Client: Which surface of the target does this binder cover? The target is an anti-sigma factor antagonist from a Planctomycetales bacterium, and the binder is a 68-residue minibinder.

Target sequence: MTDYQRFDVRKSGEITIVDVKAKELSELDYQEQLRDELTDLVATTSPQRLVLSLKSVEFMGSNAIGILVDVRKAVHEYGGQLILCDLQRNVRMSFKVLNLEGTLFKICDTESEALNAFA

Starting binder: SLKEEIKKLSKKLENLIKEIDELEAKGTPEAKKKAKRLHKQFYKYLKEAMKAKEKLEEEEEEEERRRN

Modelled complex:
């Protein structure tokens, strides 16, 4: 199992849970490492049910949201499902205002809700 | 206004998502090539929309401070 620097990986049954460590996703170097590491996780393990917990994240810029779009694309390509959870209010409002919630991303309030939301 | 700009960009993003999903489901080499171009357009509008949203938030914070 690869040790990642930008997130922790947990399992709940068959569900893979990624806890993103960043407080602010605004620095390019940190964001590109996150992109590389998420890409590696998805490519090497191909989780069918993936939860990204953003509990620690207080800010996401357009590049960071773009990273999540790339992850969604990769997960959908092998038929998996991606759910986001624990978004702080300001971060979640960005997704809502830009019409990304419900269209591009399924977003749950809590990890527990996300774990119960897979079809 | 910034609110109108954000609404227009958000609609463009939603339309791009739908078209990209349709093209990727089709899966032909031509469709995949077009989807790749639309992804580039999506990231451009996403950047513009986020910038407009940040500017609107700054304006609203300034108005709130003036009322206090």
């Amino acid at each position: 199992m690869t040790d990642y620097q930008r997130f922790d990986v947990r399992k709940s049954g068959e569900i893979t849970i990624v806890d993103v460590k960043a407080k602010e996703l605004s620095e390019l170097d940190y964001q590109e490492q996150l992109r590389d590491e998420l890409t590696d996780l998805v490519a090497t393990t191909s989780p069918q049910r993936l939860v990204l917990s953003l509990k620690s994240v207080e800010f996401m810029g357009s590049n960071a949201i773009g990273i999540l779009v790339d992850v969604r694309k990769a997960v959908h390509e092998y038929g998996g499902q991606l759910i986001l959870c624990d978004l702080q209010r300001n971060v979640r409002m960005s997704f809502k205002v830009l019409n990304l919630e419900g269209t591009l991303f399924k977003i749950c309030d809590t990890e527990s809700e996300a774990l119960n939301a897979f079809a | 206004s910034l609110k109108e700009e954000i609404k227009k960009l958000s609609k463009k993003l939603e339309n791009l998502i739908k078209e990209i999903d349709e093209l990727e489901a089709k899966g032909t080499p031509e469709a995949k090539k077009k989807a790749k171009r639309l992804h580039k357009q999506f990231y451009k509008y996403l950047k513009e929309a986020m910038k407009a949203k940040e500017k609107l938030e700054e304006e609203e914070e300034e108005e709130e401070r003036r009322r206090n």

Consultant: The binder's two helices lie across a nonpolar patch formed by the target's Ile65, Val69, Leu98, Leu100 and Leu104. Around it sit the target's polar Asp70, Arg72, Lys73, Ser94 and Asn99. Every structure and every effect on binding here comes from computation, not experiment.

Client: Each round edits the working design, meaning the best binder so far. Does Ala49→Gly, in the second helix, lose or gain affinity?

Consultant: It is predicted to gain, and becomes the working design. Either residue only grazes the target's Leu98. With the methyl group gone, binder Leu13 reaches the target's Leu98 and binder Met50 reaches its Ser94, although binder Ser10 loses a hydrogen bond to the target's Val97 backbone. I infer that the smaller residue lets its neighbors settle closer.

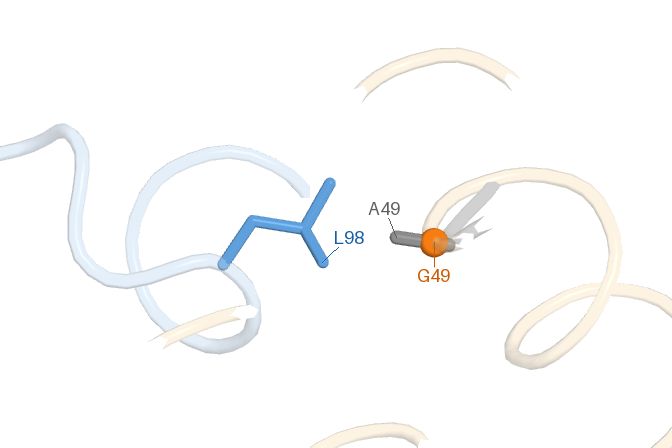
Ala49→Gly beside the target's Leu98, with the old side chain gray, the new one orange and target residues blue. Only one of the repeated predictions is pictured each time, with dashes for its possible hydrogen bonds; the text follows the consensus of the predictions, so the two can differ.

Client: Will the target be bound less tightly after Ser10→Ala, in the first helix?

Consultant: No, more tightly, by prediction, so we keep it. Ser10 was touching only the target's Leu98. Ala10 also rests against the target's Asn99 and hydrogen-bonds to it through its own backbone, while binder Lys53 gains contact with the target's Val97. The hydroxyl had already lost its partner on the target, and a methyl probably suits this snug spot better.

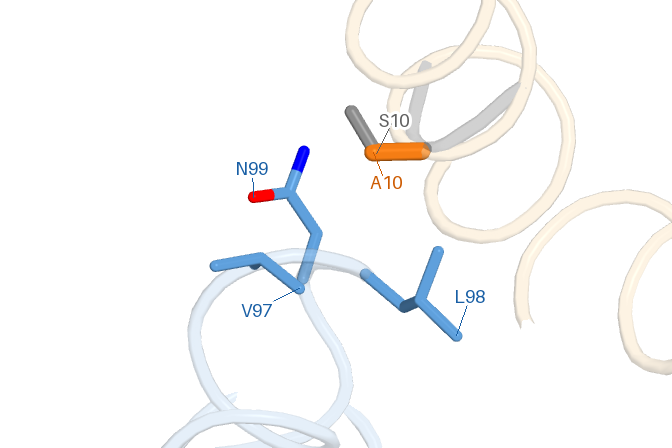
Ser10→Ala with the target's Val97, Leu98 and Asn99.

Client: Assume Arg67→Asn is introduced. Is binding predicted to drop?

Consultant: No, it's predicted to stay about level, so Arg67 stays. Neither side chain, at the far end of the second helix, makes lasting contact with the target. Contacts shift elsewhere, including a new salt bridge from binder Glu24 to the target's Lys73, without any net benefit.

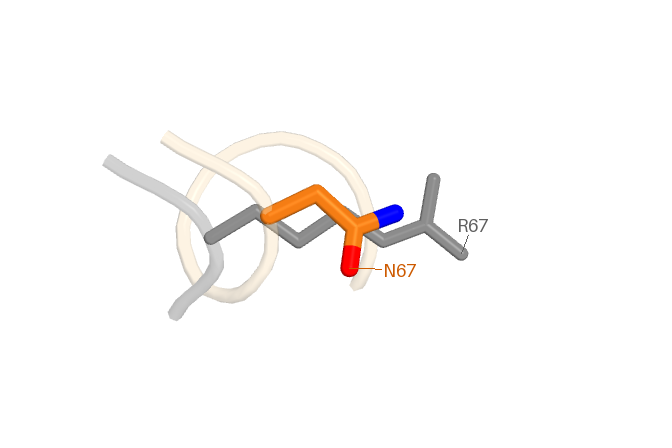
Arg67→Asn, with no target residue near enough to be drawn.

Client: Does Ala10→Phe reduce the binder's affinity?

Consultant: Yes, predicted affinity falls steeply, and we keep alanine. The variant has no reliable bound structure, so I can only infer the cause. Ala10 lies right against the target's Leu98 and Asn99, where a ring would probably push the helix away and break the backbone hydrogen bond.

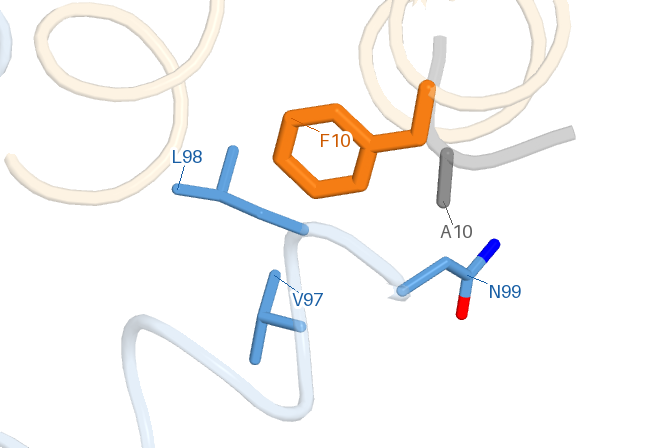
Ala10→Phe with the target's Val97, Leu98 and Asn99.

Client: Does Glu14→Gln + Glu24→Tyr + Lys53→Leu lose or gain affinity?

Consultant: It loses in the prediction, and is set aside. In the first helix, Gln14 keeps glutamate's hydrogen bond to the target's Asn99 and its contact with Thr103, while Tyr24 leans on the target's Lys73, which Glu24 only brushed. In the second, Leu53 cannot make lysine's hydrogen bond to the target's Ser94 and no longer reaches its Val97. Binder Leu13 also slips off the target's Leu100, and binder Met50 off its Ser94. No single edit can take the blame.

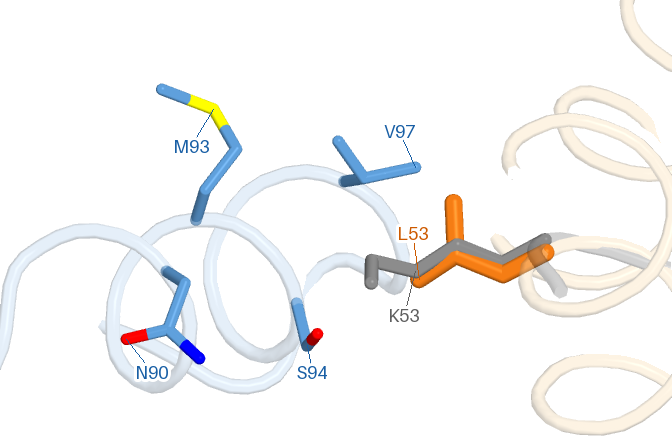
Lys53→Leu with the target's Asn90, Met93, Ser94 and Val97.

Client: Will the target be bound less tightly after Ala10→Gln + Leu13→Arg + Leu46→Phe?

Consultant: Yes, far less tightly in the model, with no dependable placement of the binder, so these are dropped. Binder Leu13 normally lies against the target's Leu98 and Leu100, and binder Leu46 against its Ile65. Crowding at binder positions 10 and 46, or a buried charge at 13, could each be responsible.

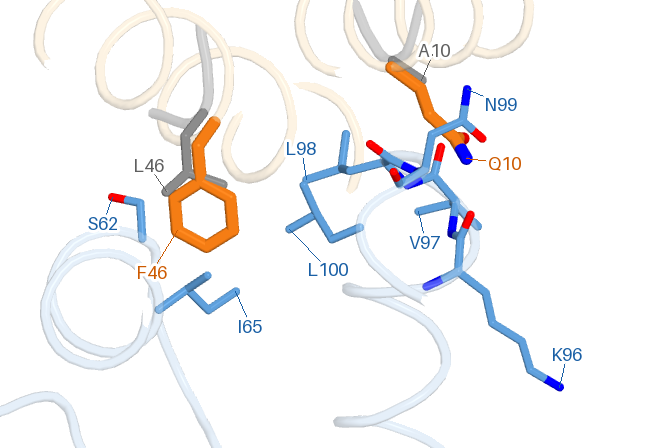
Leu46→Phe and Ala10→Gln, overlaid on the earlier pose, near the target's Ser62, Ile65, Leu98 and Asn99.

Client: Assume His39→Arg + Met50→Phe + Lys53→Leu, all in the second helix. Is binding predicted to drop?

Consultant: No, it's predicted to hold roughly level, and the working design stands. Arg39 touches the target's Lys73 as histidine did. Phe50 covers the same target residues as methionine: Gly61, Ser62, Ile65, Ser94 and Leu98. Leu53 again gives up the hydrogen bond to the target's Ser94, but here keeps Val97 and adds Leu98. That bond seems dispensable, at least in this combination.

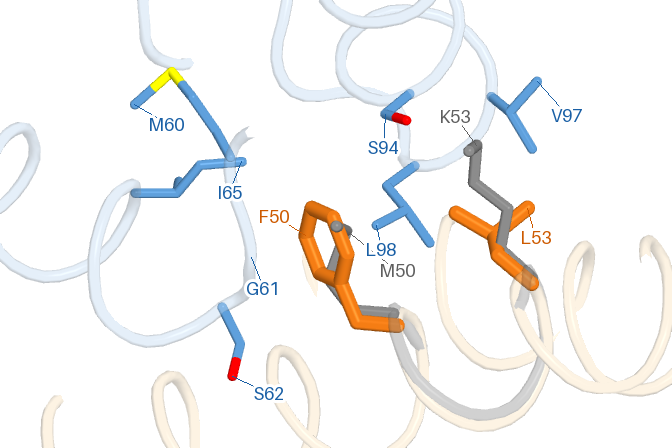
Met50→Phe and Lys53→Leu near the target's Gly61, Ser62, Ile65, Ser94, Val97 and Leu98.

Client: Does Tyr43→Arg reduce affinity?

Consultant: No, computed affinity seems steady, so tyrosine remains. In the second helix, Tyr43 touches the target's Val69 and hydrogen-bonds to its Asp70. Arg43 forms a salt bridge with that aspartate and a hydrogen bond to the target's Gly66 backbone. However, it leaves Val69 and comes near the target's Arg35, a like charge, so gains and costs may cancel.

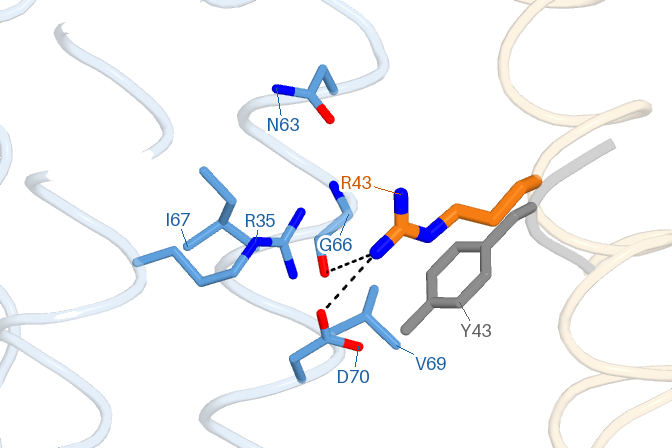
Tyr43→Arg with the target's Arg35, Gly66, Val69 and Asp70.

Client: Does Lys18→Tyr lose or gain affinity?

Consultant: Neither, as far as the prediction can tell, and it isn't carried forward. Lys18, in the first helix, has no stable contact with the target, and tyrosine only skims the target's Thr103. The position seems too peripheral for a ring to bury much surface.

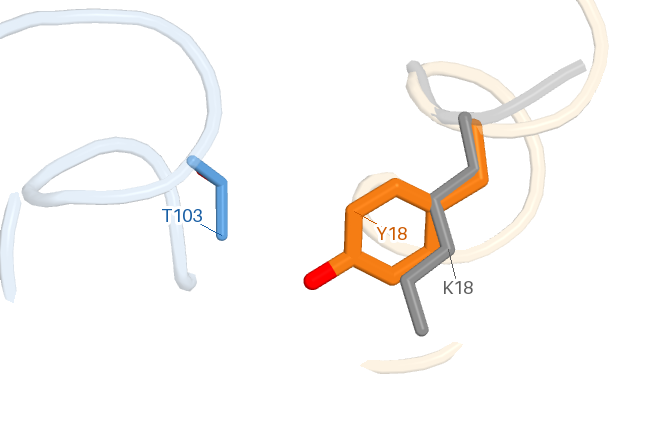
Lys18→Tyr beside the target's Thr103.

Client: Will the target be bound less tightly after Met50→Leu?

Consultant: No, about equally tightly in the model, so methionine stays. Leucine keeps the contacts with the target's Gly61, Ser62, Ile65 and Leu98, though not Ser94. Elsewhere, binder Glu24 pairs with the target's Lys73 as binder His39 leaves it. Together with the phenylalanine variant, this suggests that position 50 accepts nonpolar side chains of several shapes.

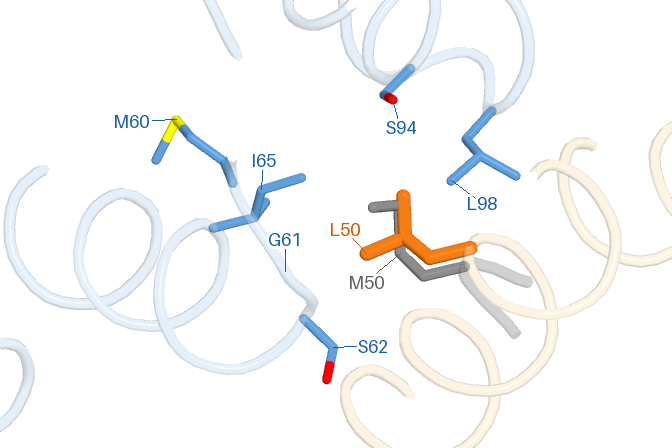
Met50→Leu with the target's Gly61, Ser62, Ile65, Ser94 and Leu98.

Client: Assume Ala10→Leu + Glu14→Ile + Met50→Lys. Is binding predicted to drop?

Consultant: Yes, it's predicted to drop sharply, with no credible bound arrangement, and we discard the set. Leu10 adds bulk in a tight spot, Ile14 cannot make a side-chain hydrogen bond to the target's Asn99, and Lys50 brings a charge toward the target's Ile65 and Leu98. Their shares can't be separated, but every enlargement of binder Ala10 so far has accompanied a large predicted loss.

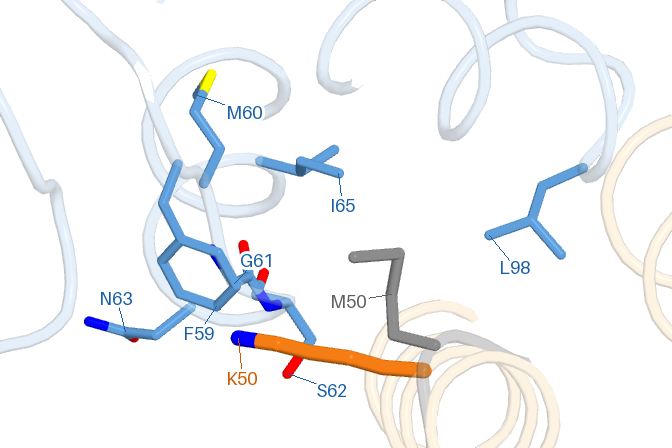
Met50→Lys, overlaid on the earlier pose, near the target's Gly61, Ser62, Ile65 and Leu98.

Client: Does Glu24→Asp reduce affinity?

Consultant: No, modelled affinity seems about the same, and glutamate is retained. Both acids sit at the edge of the interface and make only glancing contact with the target's Lys73, so shortening the side chain probably gives up little. Scattered contact changes elsewhere bring no net benefit.

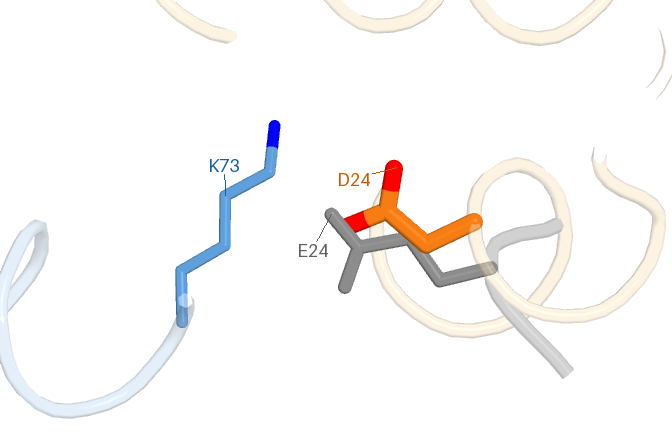
Glu24→Asp beside the target's Lys73.

Client: Does Leu13→Tyr lose or gain affinity?

Consultant: It loses heavily by prediction, so leucine stays. No trustworthy complex emerges. Leu13 nestles against the target's Leu98 and Leu100, and I suspect that tyrosine is too long and too polar at its tip for that space. The same reasoning would fit the earlier variant containing arginine here.

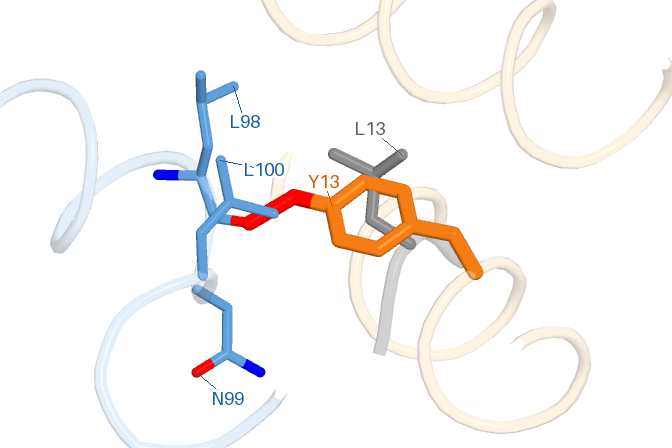
Leu13→Tyr with the target's Leu98, Asn99 and Leu100.

Client: Will the target be bound less tightly after Phe42→Val?

Consultant: Yes, the predicted binding is much weaker, and we keep phenylalanine. From the second helix, its ring spans the target's Val69, Leu100 and Leu104. Valine holds none of those contacts, and binder Leu13 loses the target's Leu98 too. Valine is nonpolar but apparently too short to fill this space.

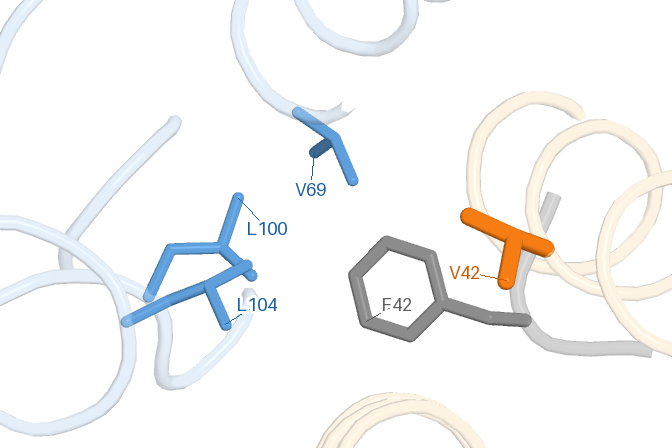
Phe42→Val with the target's Val69, Leu100 and Leu104.

Client: Assume Glu14→Gln + Ile17→Ser + His39→Phe. Is binding predicted to drop?

Consultant: No, it's predicted to rise, and all three enter the working design. Gln14 touches the target's Asn99 but loses the hydrogen bond and the contact with Thr103. Ser17, in the first helix, still meets the target's Thr103 and Leu104, as isoleucine did. Phe39 keeps histidine's contact with the target's Lys73 and adds its Val69. Binder Glu24 now forms a salt bridge with the target's Arg72 and a hydrogen bond with its His76, while binder Lys53 leaves the target's Val97.

The ring may extend the nonpolar cover, and the smaller serine may let the helix approach, but neither is tested alone. Gln14 also appears in an earlier variant predicted to bind less well.

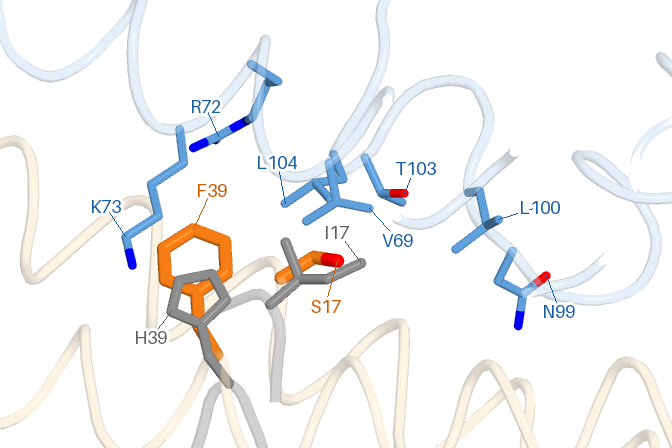
Ile17→Ser and His39→Phe near the target's Val69, Arg72, Lys73, Thr103 and Leu104.

Client: Does Tyr43→Trp + Leu46→Met + Gly49→Leu reduce affinity?

Consultant: Yes, computed affinity decreases greatly, with no convincing docked structure, so the working design is unchanged. Trp43 removes the hydroxyl that bonds to the target's Asp70, Met46 alters the shape against its Ile65, and Leu49 adds bulk beside its Leu98. Crowding at 49 would fit the earlier preference for glycine over alanine, but any of these could contribute.

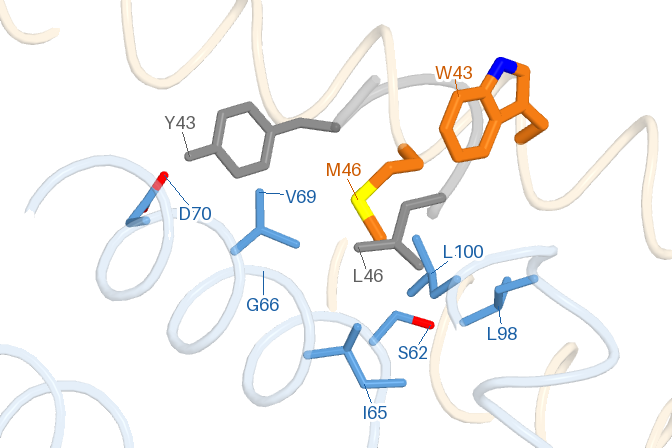
Leu46→Met and Tyr43→Trp near the target's Ile65, Gly66, Val69 and Asp70.

Client: Which design is best overall?

Consultant: The one carrying Ala49→Gly + Ser10→Ala + Glu14→Gln + Ile17→Ser + His39→Phe. It is predicted to bind far better than the start, with a confidently modelled interface.

Final binder: SLKEEIKKLAKKLQNLSKEIDELEAKGTPEAKKKAKRLFKQFYKYLKEGMKAKEKLEEEEEEEERRRN

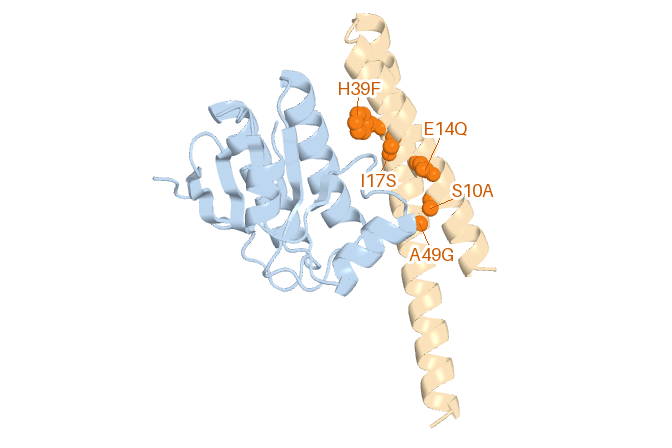
The final complex, with the target pale blue, the binder pale orange and the side chains that differ from the start as orange spheres.

Client: What does this target want from a binder?

Consultant: The predictions favor a closely fitted nonpolar center. Binder Phe42 spans the target's Val69, Leu100 and Leu104, and binder Leu13 meets its Leu98 and Leu100. Binder Leu46 and Met50 cover the target's Ile65, with leucine tolerated at 50, and phenylalanine too in the combination tried. Beside the target's Leu98, they favor very small residues, Ala10 and Gly49.

Around the rim, the best design pairs binder Asp21 and Glu24 with the target's Arg72, Tyr43 with its Asp70, and Lys53 with its Ser94, though an extra salt bridge does not guarantee a predicted gain. Binder Gln14, Ser17 and Phe39 are favored as a set. The predictions argue against bulk at binder position 10, a long polar side chain at 13 and a short one at 42. Less certainly, since the evidence comes from combined edits, they also discourage a charge at 50 or a large residue at 49.